Scientist: Our starting design is a helical minibinder against a TerB family tellurite resistance protein from a Rhodobiaceae bacterium.

Target: MIKFLNKIFSSKNSEKVEDIAKPTELQISITSLLIRAASIDDDFAILEEKKIEELVKKYFNIDDDDMLNILQEAKVRESNAVDLYSFTKVIKENLNQEERKIIIEMMWEIVAVDKNFDPYENNLVWRTAELIGISTRDRMNLKSKVIKNL

Starting binder: NEEKRRLIKEIDKLFEEIEKLLKELEKINPKNEDFQIFIEDFKFLQENFQKAQKEDNEKKTIEVFKSEKEMAKELIEEVEKELEKEKQ

This is the structural model for those sequences.
Amino acid sequence: MIKFLNKIFSSKNSEKVEDIAKPTELQISITSLLIRAASIDDDFAILEEKKIEELVKKYFNIDDDDMLNILQEAKVRESNAVDLYSFTKVIKENLNQEERKIIIEMMWEIVAVDKNFDPYENNLVWRTAELIGISTRDRMNLKSKVIKNL
Amino acid sequence: NEEKRRLIKEIDKLFEEIEKLLKELEKINPKNEDFQIFIEDFKFLQENFQKAQKEDNEKKTIEVFKSEKEMAKELIEEVEKELEKEKQ
């Protein structure tokens, strides 16, 4: 439904907008990072994928078709990445401090899905927070916020 | 595994330094705004380290230990910044 409206609206306002409806680097980078956080248990579980989709759709206010495109590209980018830097650089360059906190909150929400709090997942959140300039105070407060809302 | 043992020794040494710095911060100002957060973060590091030592997957354990080492260094730097502020 929303995709039909966006297509109609885009045709009226700008042909460039419709042709440029590809996933942005920011969308791919955030989604790839969440996929990395979700992938600890060998398999990318359906529950974790649904949670990622929910969080990304809400954050970017996008429909299911756009989300599918982002997820497909992000899976490829994550599987090819040797480290986190390519994703965190995009986040740091494009998001302010408050927006970066939301990314860390999303990561804690992904880690909390199975309530296992695996050591690798925990350290991934710490490393991400360091790379995007989130203080220890903010990182720990965001973790507490997520755990209380479970 | 020699890399694993080396990392454990390094992390233990860093945890000793964190403990020393936190005791110093408590002595200077037990009501420092960040003191409780630093204590909680240190406890989280220690628990994570203990869980990782129990993992059967050596490759995964080594990745966690490398991250633990870097996060311990970050905590040291943050506590040192607060100590500097308190001495001014």

How does it sit?

Colleague: Its second and third helices lie against a mostly helical surface. Binder Phe44 packs on target Trp108, Asn122 and Lys143, Ile37 on Met140, and Val64 on Pro119 and Tyr120. Binder Asp34 and Asp41 pair with target Arg137 and Arg139. Residues numbered above 100 are always the target's, and all mutations are in the binder. Every structure and outcome here is a model's prediction, with nothing measured.

Scientist: Take phenylalanine 44 to glutamine with glutamate 78 to aspartate. Glu78 rests on Thr136. Does this variant improve predicted binding?

Colleague: No, it is a regression, with no reliable pose. Losing the aromatic ring beside Trp108 may be costly, but the mutations aren't separated.

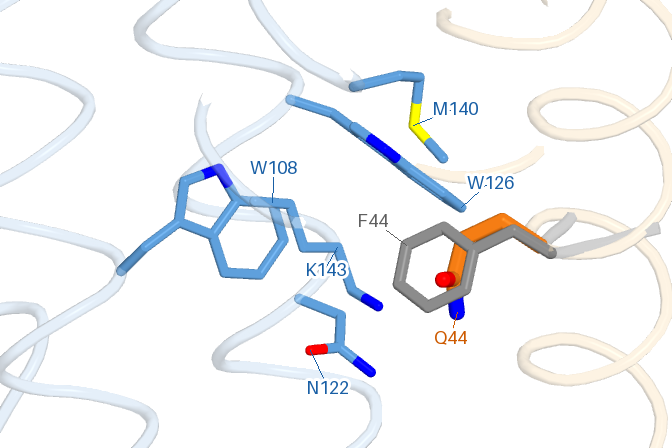
Phenylalanine 44 to glutamine, overlaid on the earlier pose near Trp108, Asn122 and Lys143, with the old side chain gray, the new orange and the target blue. Dashes in these pictures mark polar contacts in a single prediction; a bond that most other predictions lack is treated as absent in the text.

Scientist: Is binding likely to be reinforced by asparagine 48 to glutamine, valine 64 to leucine and glutamate 78 to valine? Asn48 touches Pro119 and hydrogen-bonds to Asn122.

Colleague: No, likely badly undermined. The model cannot place this binder confidently. Longer side chains might crowd Pro119, though any of the three could be responsible.

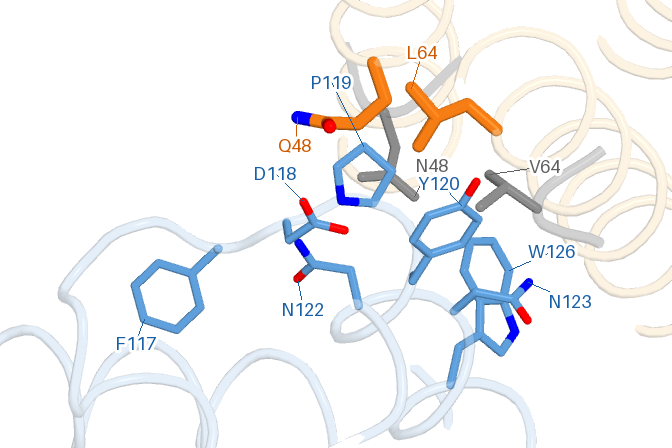
Asparagine 48 to glutamine and valine 64 to leucine near Pro119, Tyr120 and Asn122.

Scientist: Glu74 grazes Glu130 and Thr136. Is glutamate 74 to glutamine predicted to be better, worse or the same?

Colleague: Better, so it becomes the reference, the design we build on and compare against. Gln74 hydrogen-bonds to Trp126, and the neutral amide probably relieves repulsion from Glu130.

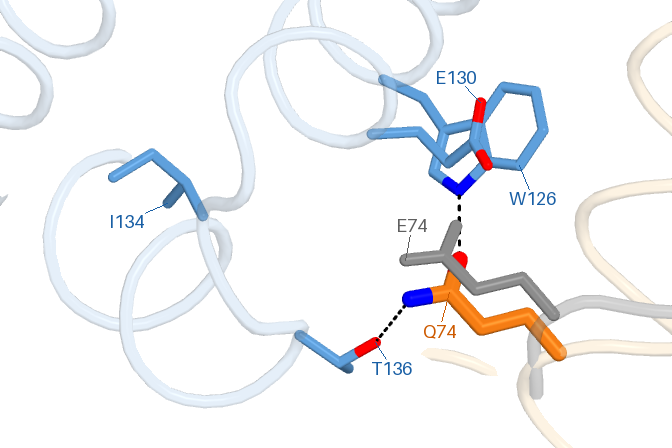
Glutamate 74 to glutamine near Trp126, Glu130 and Thr136.

Scientist: In this reference, Asn48 hydrogen-bonds to Asn122 and Asn123, while Leu75 has no lasting target contact. Does asparagine 48 to glutamine with leucine 75 to phenylalanine improve predicted binding?

Colleague: No, it is a large regression, without a dependable pose. Gln48 is shared with an earlier setback, which makes it a suspect.

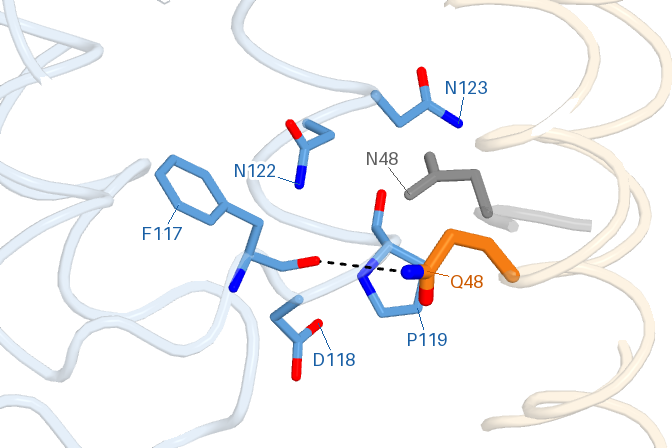
Asparagine 48 to glutamine near Pro119, Asn122 and Asn123.

Scientist: Glu63 only brushes Tyr120. Is glutamate 63 to phenylalanine likely to reinforce the interaction?

Colleague: No, likely to undermine it. The ring does pack on Tyr120, Asn123 and Leu124, so the contacts don't explain the loss.

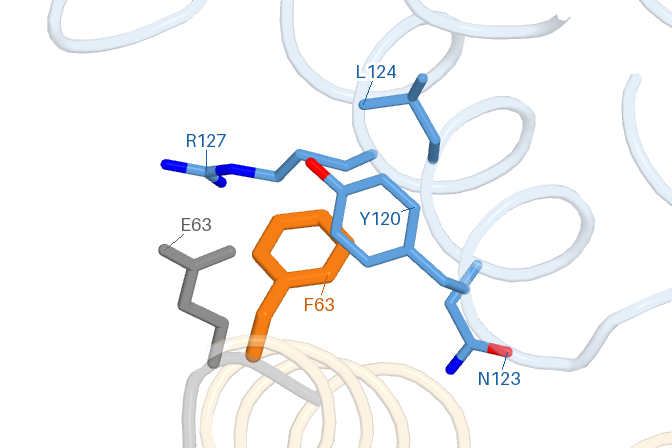
Glutamate 63 to phenylalanine near Tyr120, Asn123 and Leu124.

Scientist: Consider isoleucine 37 to leucine, glutamate 58 to valine and valine 64 to leucine. Ile37 meets Met140, Glu58 has no steady partner, and Val64 contacts Tyr120 and Asn123. Is the prediction better, worse or the same?

Colleague: Far worse, with no trustworthy pose. Leu64 recurs in a setback, hinting at limited room there, but it isn't isolated.

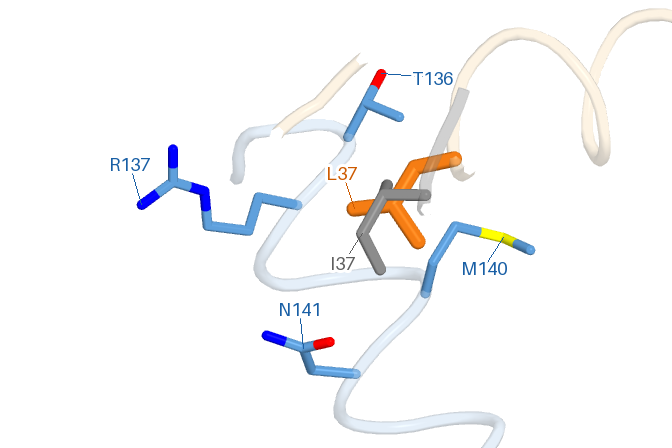
Isoleucine 37 to leucine near Met140 and Asn141.

Scientist: Does asparagine 48 to glutamine alone improve predicted binding? It replaces the amide bonded to Asn122 and Asn123.

Colleague: No, it is a large regression, and the pose becomes uncertain. In this setting, an extra methylene may carry the amide past its partners.

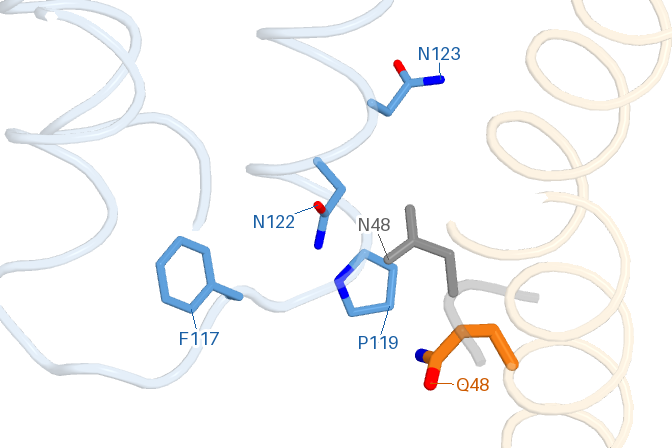
Asparagine 48 to glutamine near Asn122 and Asn123.

Scientist: Is binding likely to be reinforced by combining asparagine 48 to glutamine with glutamate 63 to phenylalanine, changing the contacts with Asn122, Asn123 and Tyr120?

Colleague: No, likely left about as is, although each mutation hurts alone. Gln48 keeps the Asn122 bond, Phe63 packs on Tyr120, Asn123 and Leu124, and Phe44 trades Trp108 for Trp126. A shifted fit may accommodate the pair. The reference stays.

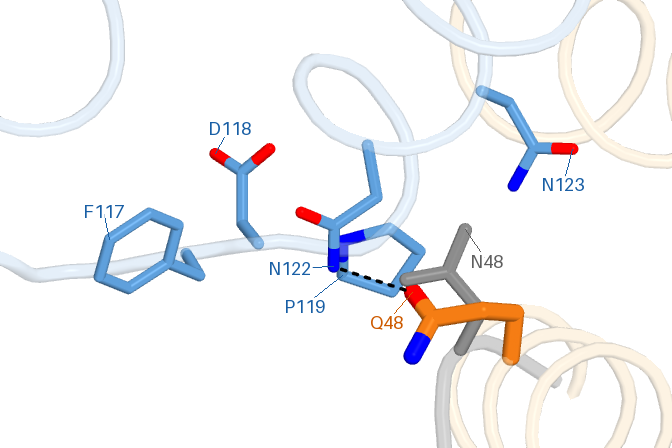
Asparagine 48 to glutamine near Pro119, Asn122 and Asn123.

Scientist: Lys51 packs on Pro119 and hydrogen-bonds to the Asn116 backbone. How is lysine 51 to leucine predicted to compare?

Colleague: Worse. Leucine still packs on Pro119 but has no side-chain donor for the target's loop, which probably explains the loss.

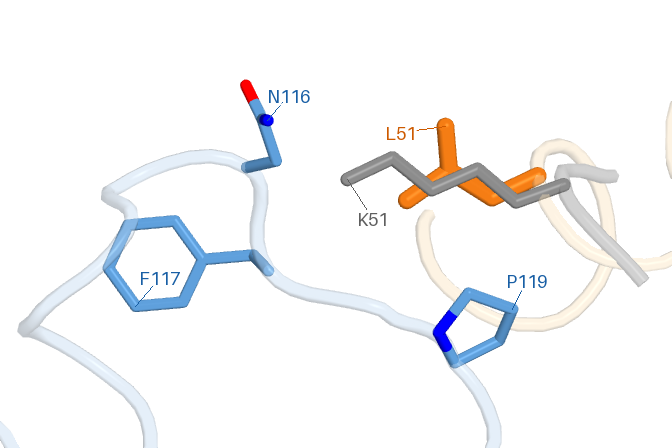
Lysine 51 to leucine near Asn116, Phe117 and Pro119.

Scientist: Does asparagine 48 to tyrosine with methionine 71 to valine improve predicted binding? Asn48 sits against Pro119 and Asn122, and Met71 against Trp126.

Colleague: No, it is a large regression, and no convincing pose emerges. Tyrosine may be too bulky, or valine too short to reach Trp126.

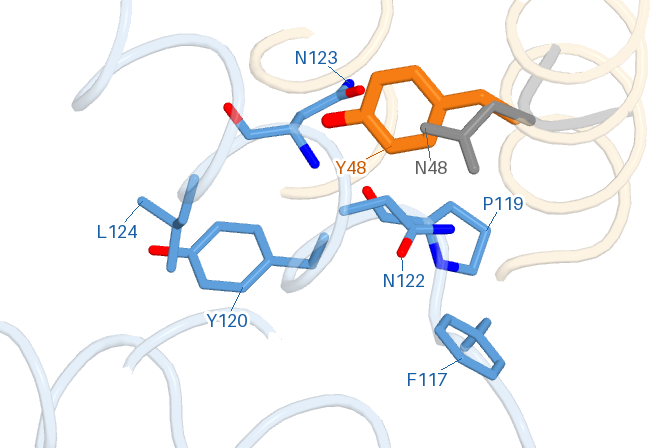
Asparagine 48 to tyrosine, overlaid on the earlier pose near Pro119, Asn122 and Asn123.

Scientist: Gln74 hydrogen-bonds to Trp126. Is glutamine 74 to arginine likely to reinforce the interaction?

Colleague: No, likely leaving it much as is. Arg74 forms a salt bridge with Glu130 instead, while other contacts come and go. Shedding the negative charge may matter more than adding a positive one. Gln74 stays.

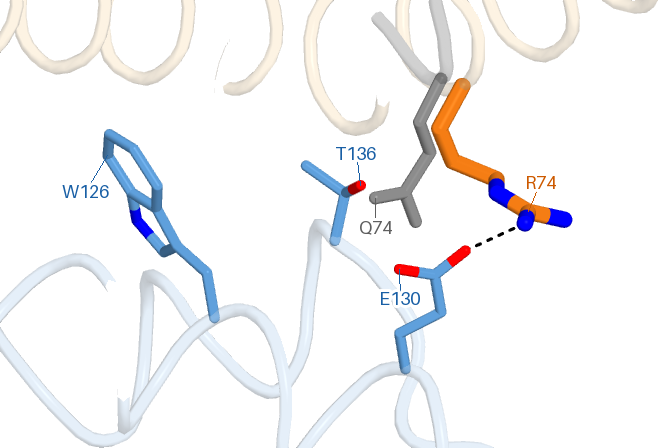
Glutamine 74 to arginine near Trp126 and Glu130.

Scientist: Take glutamate 40 to aspartate, phenylalanine 44 to tyrosine and asparagine 48 to aspartate. Glu40 grazes Met140, Phe44 packs on Trp108, Asn122 and Met140, and Asn48 bonds to both target asparagines. Better, worse or the same in the model?

Colleague: Worse. Asp40 still only grazes Met140, Tyr44 lies on Met140 and Lys143 without Trp108, and Asp48 loses the Asn123 bond. Lys51 also releases Asn116. Any of these losses could contribute.

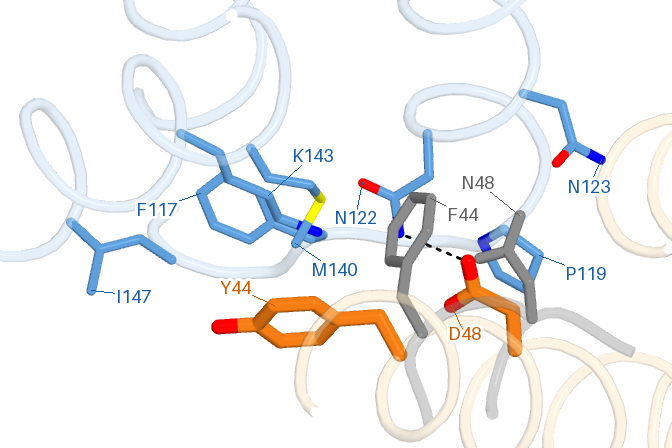
Phenylalanine 44 to tyrosine and asparagine 48 to aspartate near Asn122, Met140 and Lys143.

Scientist: Ile37 packs on Met140, and Ser67 on Asn123. Does isoleucine 37 to leucine with serine 67 to glycine improve predicted binding?

Colleague: Yes, greatly, and this becomes the reference. Leu37 reaches Met140 and Asn141, Phe38 joins in on Arg137 and Met140, and Gly67 just skims Asn123 and Trp126. Removing a side chain may let the helices settle while leucine covers Met140, but neither mutation can take the credit alone.

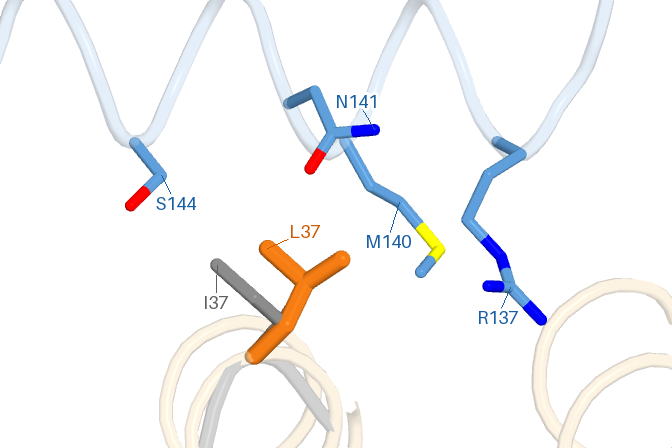
Isoleucine 37 to leucine near Met140 and Asn141, with the old binder overlaid on the new pose.

Scientist: Now Glu40 bonds to Ser144 and Lys148, Ala52 touches Pro119, and Glu63 pairs with Arg127. Are glutamate 40 to serine, alanine 52 to leucine and glutamate 63 to aspartate together likely to reinforce binding?

Colleague: Yes, likely reinforced, and all three enter the reference. Both salt bridges go, as does Asn48's bond to Asn122. Ser40 has no steady partner and Asp63 barely reaches Asn123. However, Leu52 packs on Pro119, Glu55 meets Tyr120, and Lys51 switches to the Phe117 backbone. A closer fit around Pro119 may outweigh the losses.

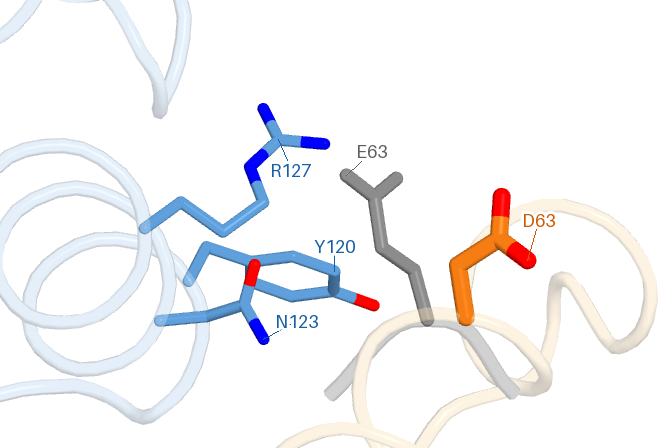
Glutamate 63 to aspartate near Tyr120, Asn123 and Arg127.

Scientist: Asp34 and Glu82 both pair with Arg137, and Leu37 covers Met140. How are aspartate 34 to glutamate, leucine 37 to glutamine and glutamate 82 to asparagine together predicted to compare?

Colleague: Far worse, with no reliable placement. A polar group against Met140 and disturbed charge pairing at Arg137 are both plausible causes.

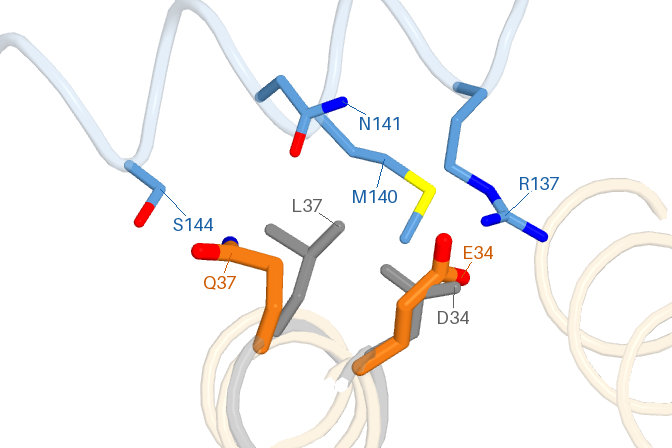
Leucine 37 to glutamine and aspartate 34 to glutamate, overlaid on the earlier pose near Arg137 and Met140.

Scientist: Does leucine 37 to proline with glutamate 55 to valine improve predicted binding? The old residues pack on Met140 and Asn141, and on Tyr120, respectively.

Colleague: No, it is a large regression. Pro37 touches Arg137 and Asn141, both it and Phe38 lose Met140, and Val55 hardly reaches Tyr120. Asp34's salt bridge also goes. Proline may distort the helix, though it isn't isolated.

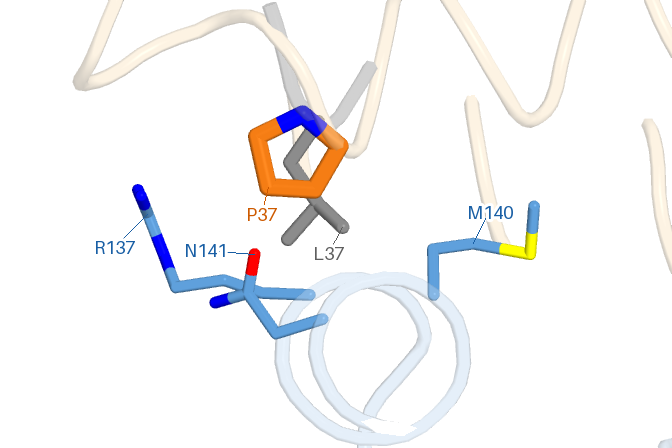
Leucine 37 to proline near Arg137, Met140 and Asn141, with the old binder overlaid on the new pose.

Scientist: Val64 nestles against Pro119, Tyr120 and Asn123. Is valine 64 to lysine likely to reinforce the interaction?

Colleague: No, likely to undermine it badly, leaving no credible pose. A long, charged side chain probably cannot fit this snug spot, consistent with the Leu64 variants.

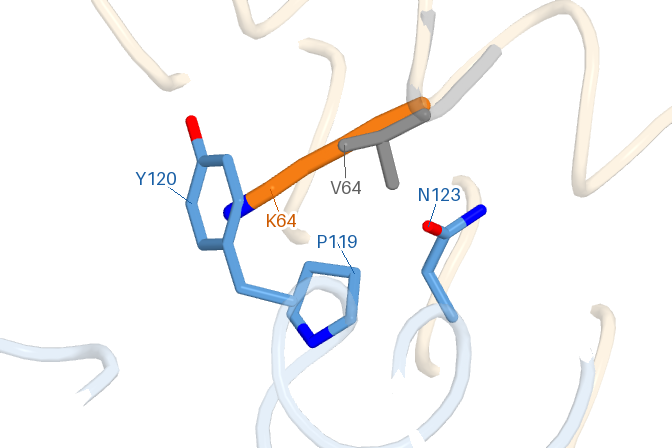
Valine 64 to lysine, overlaid on the earlier pose near Pro119, Tyr120 and Asn123.

Scientist: Phe44 packs on Trp108, Phe117, Asn122 and Lys143, while Leu45 has no stable target contact. Is phenylalanine 44 to tyrosine with leucine 45 to isoleucine predicted to be better, worse or the same?

Colleague: Worse. Both keep their contact patterns, although Gln74 loses a bond to Arg139 and Glu78 its packing on Arg137. Tyrosine's hydroxyl may be awkward to bury, but the contacts don't settle it.

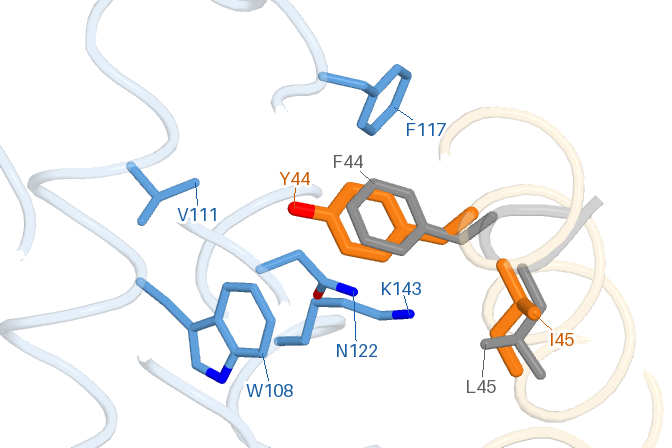
Phenylalanine 44 to tyrosine and leucine 45 to isoleucine near Trp108, Phe117 and Lys143.

Scientist: Which design is best overall?

Colleague: The one carrying Leu37, Ser40, Leu52, Asp63, Gly67 and Gln74. It is predicted to bind far better than the start, with a confidently modelled interface.

Final binder: NEEKRRLIKEIDKLFEEIEKLLKELEKINPKNEDFQLFISDFKFLQENFQKLQKEDNEKKTIDVFKGEKEMAKQLIEEVEKELEKEKQ

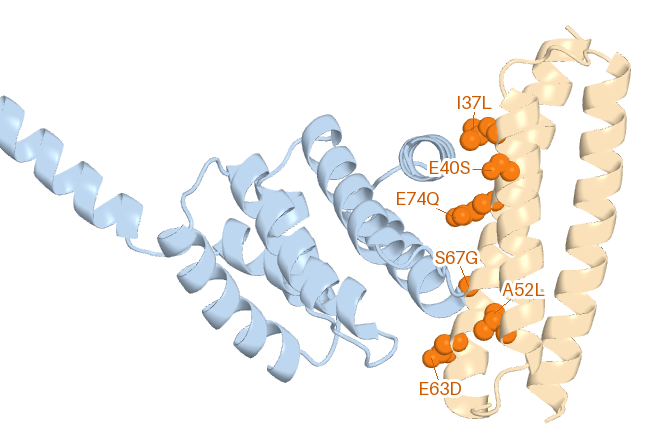
The whole final complex, with the target pale blue, the binder pale orange and side chains that differ from the start as orange spheres.

Scientist: What does this target want from a binder?

Colleague: The predictions favor hydrophobic packing with polar edges: Leu37 and Phe38 on Met140, Phe44 against Trp108 and Phe117, Leu52 and a compact Val64 around Pro119, and Met71 on Trp126. Position 51 suits a donor that reaches the loop backbone, position 74 glutamine or arginine near Glu130, and position 48 generally asparagine. Acidic residues at 34, 78 and 82 meet Arg137, and Asp41 meets Lys143. Gly67 accompanies the largest gain, though only alongside Leu37.

They disfavor lysine at 64, leucine at 51, and either Gln48 or Phe63 alone. Less certainly, because they appear only in combinations, avoid glutamine or proline at 37, glutamine or tyrosine at 44, and leucine at 64.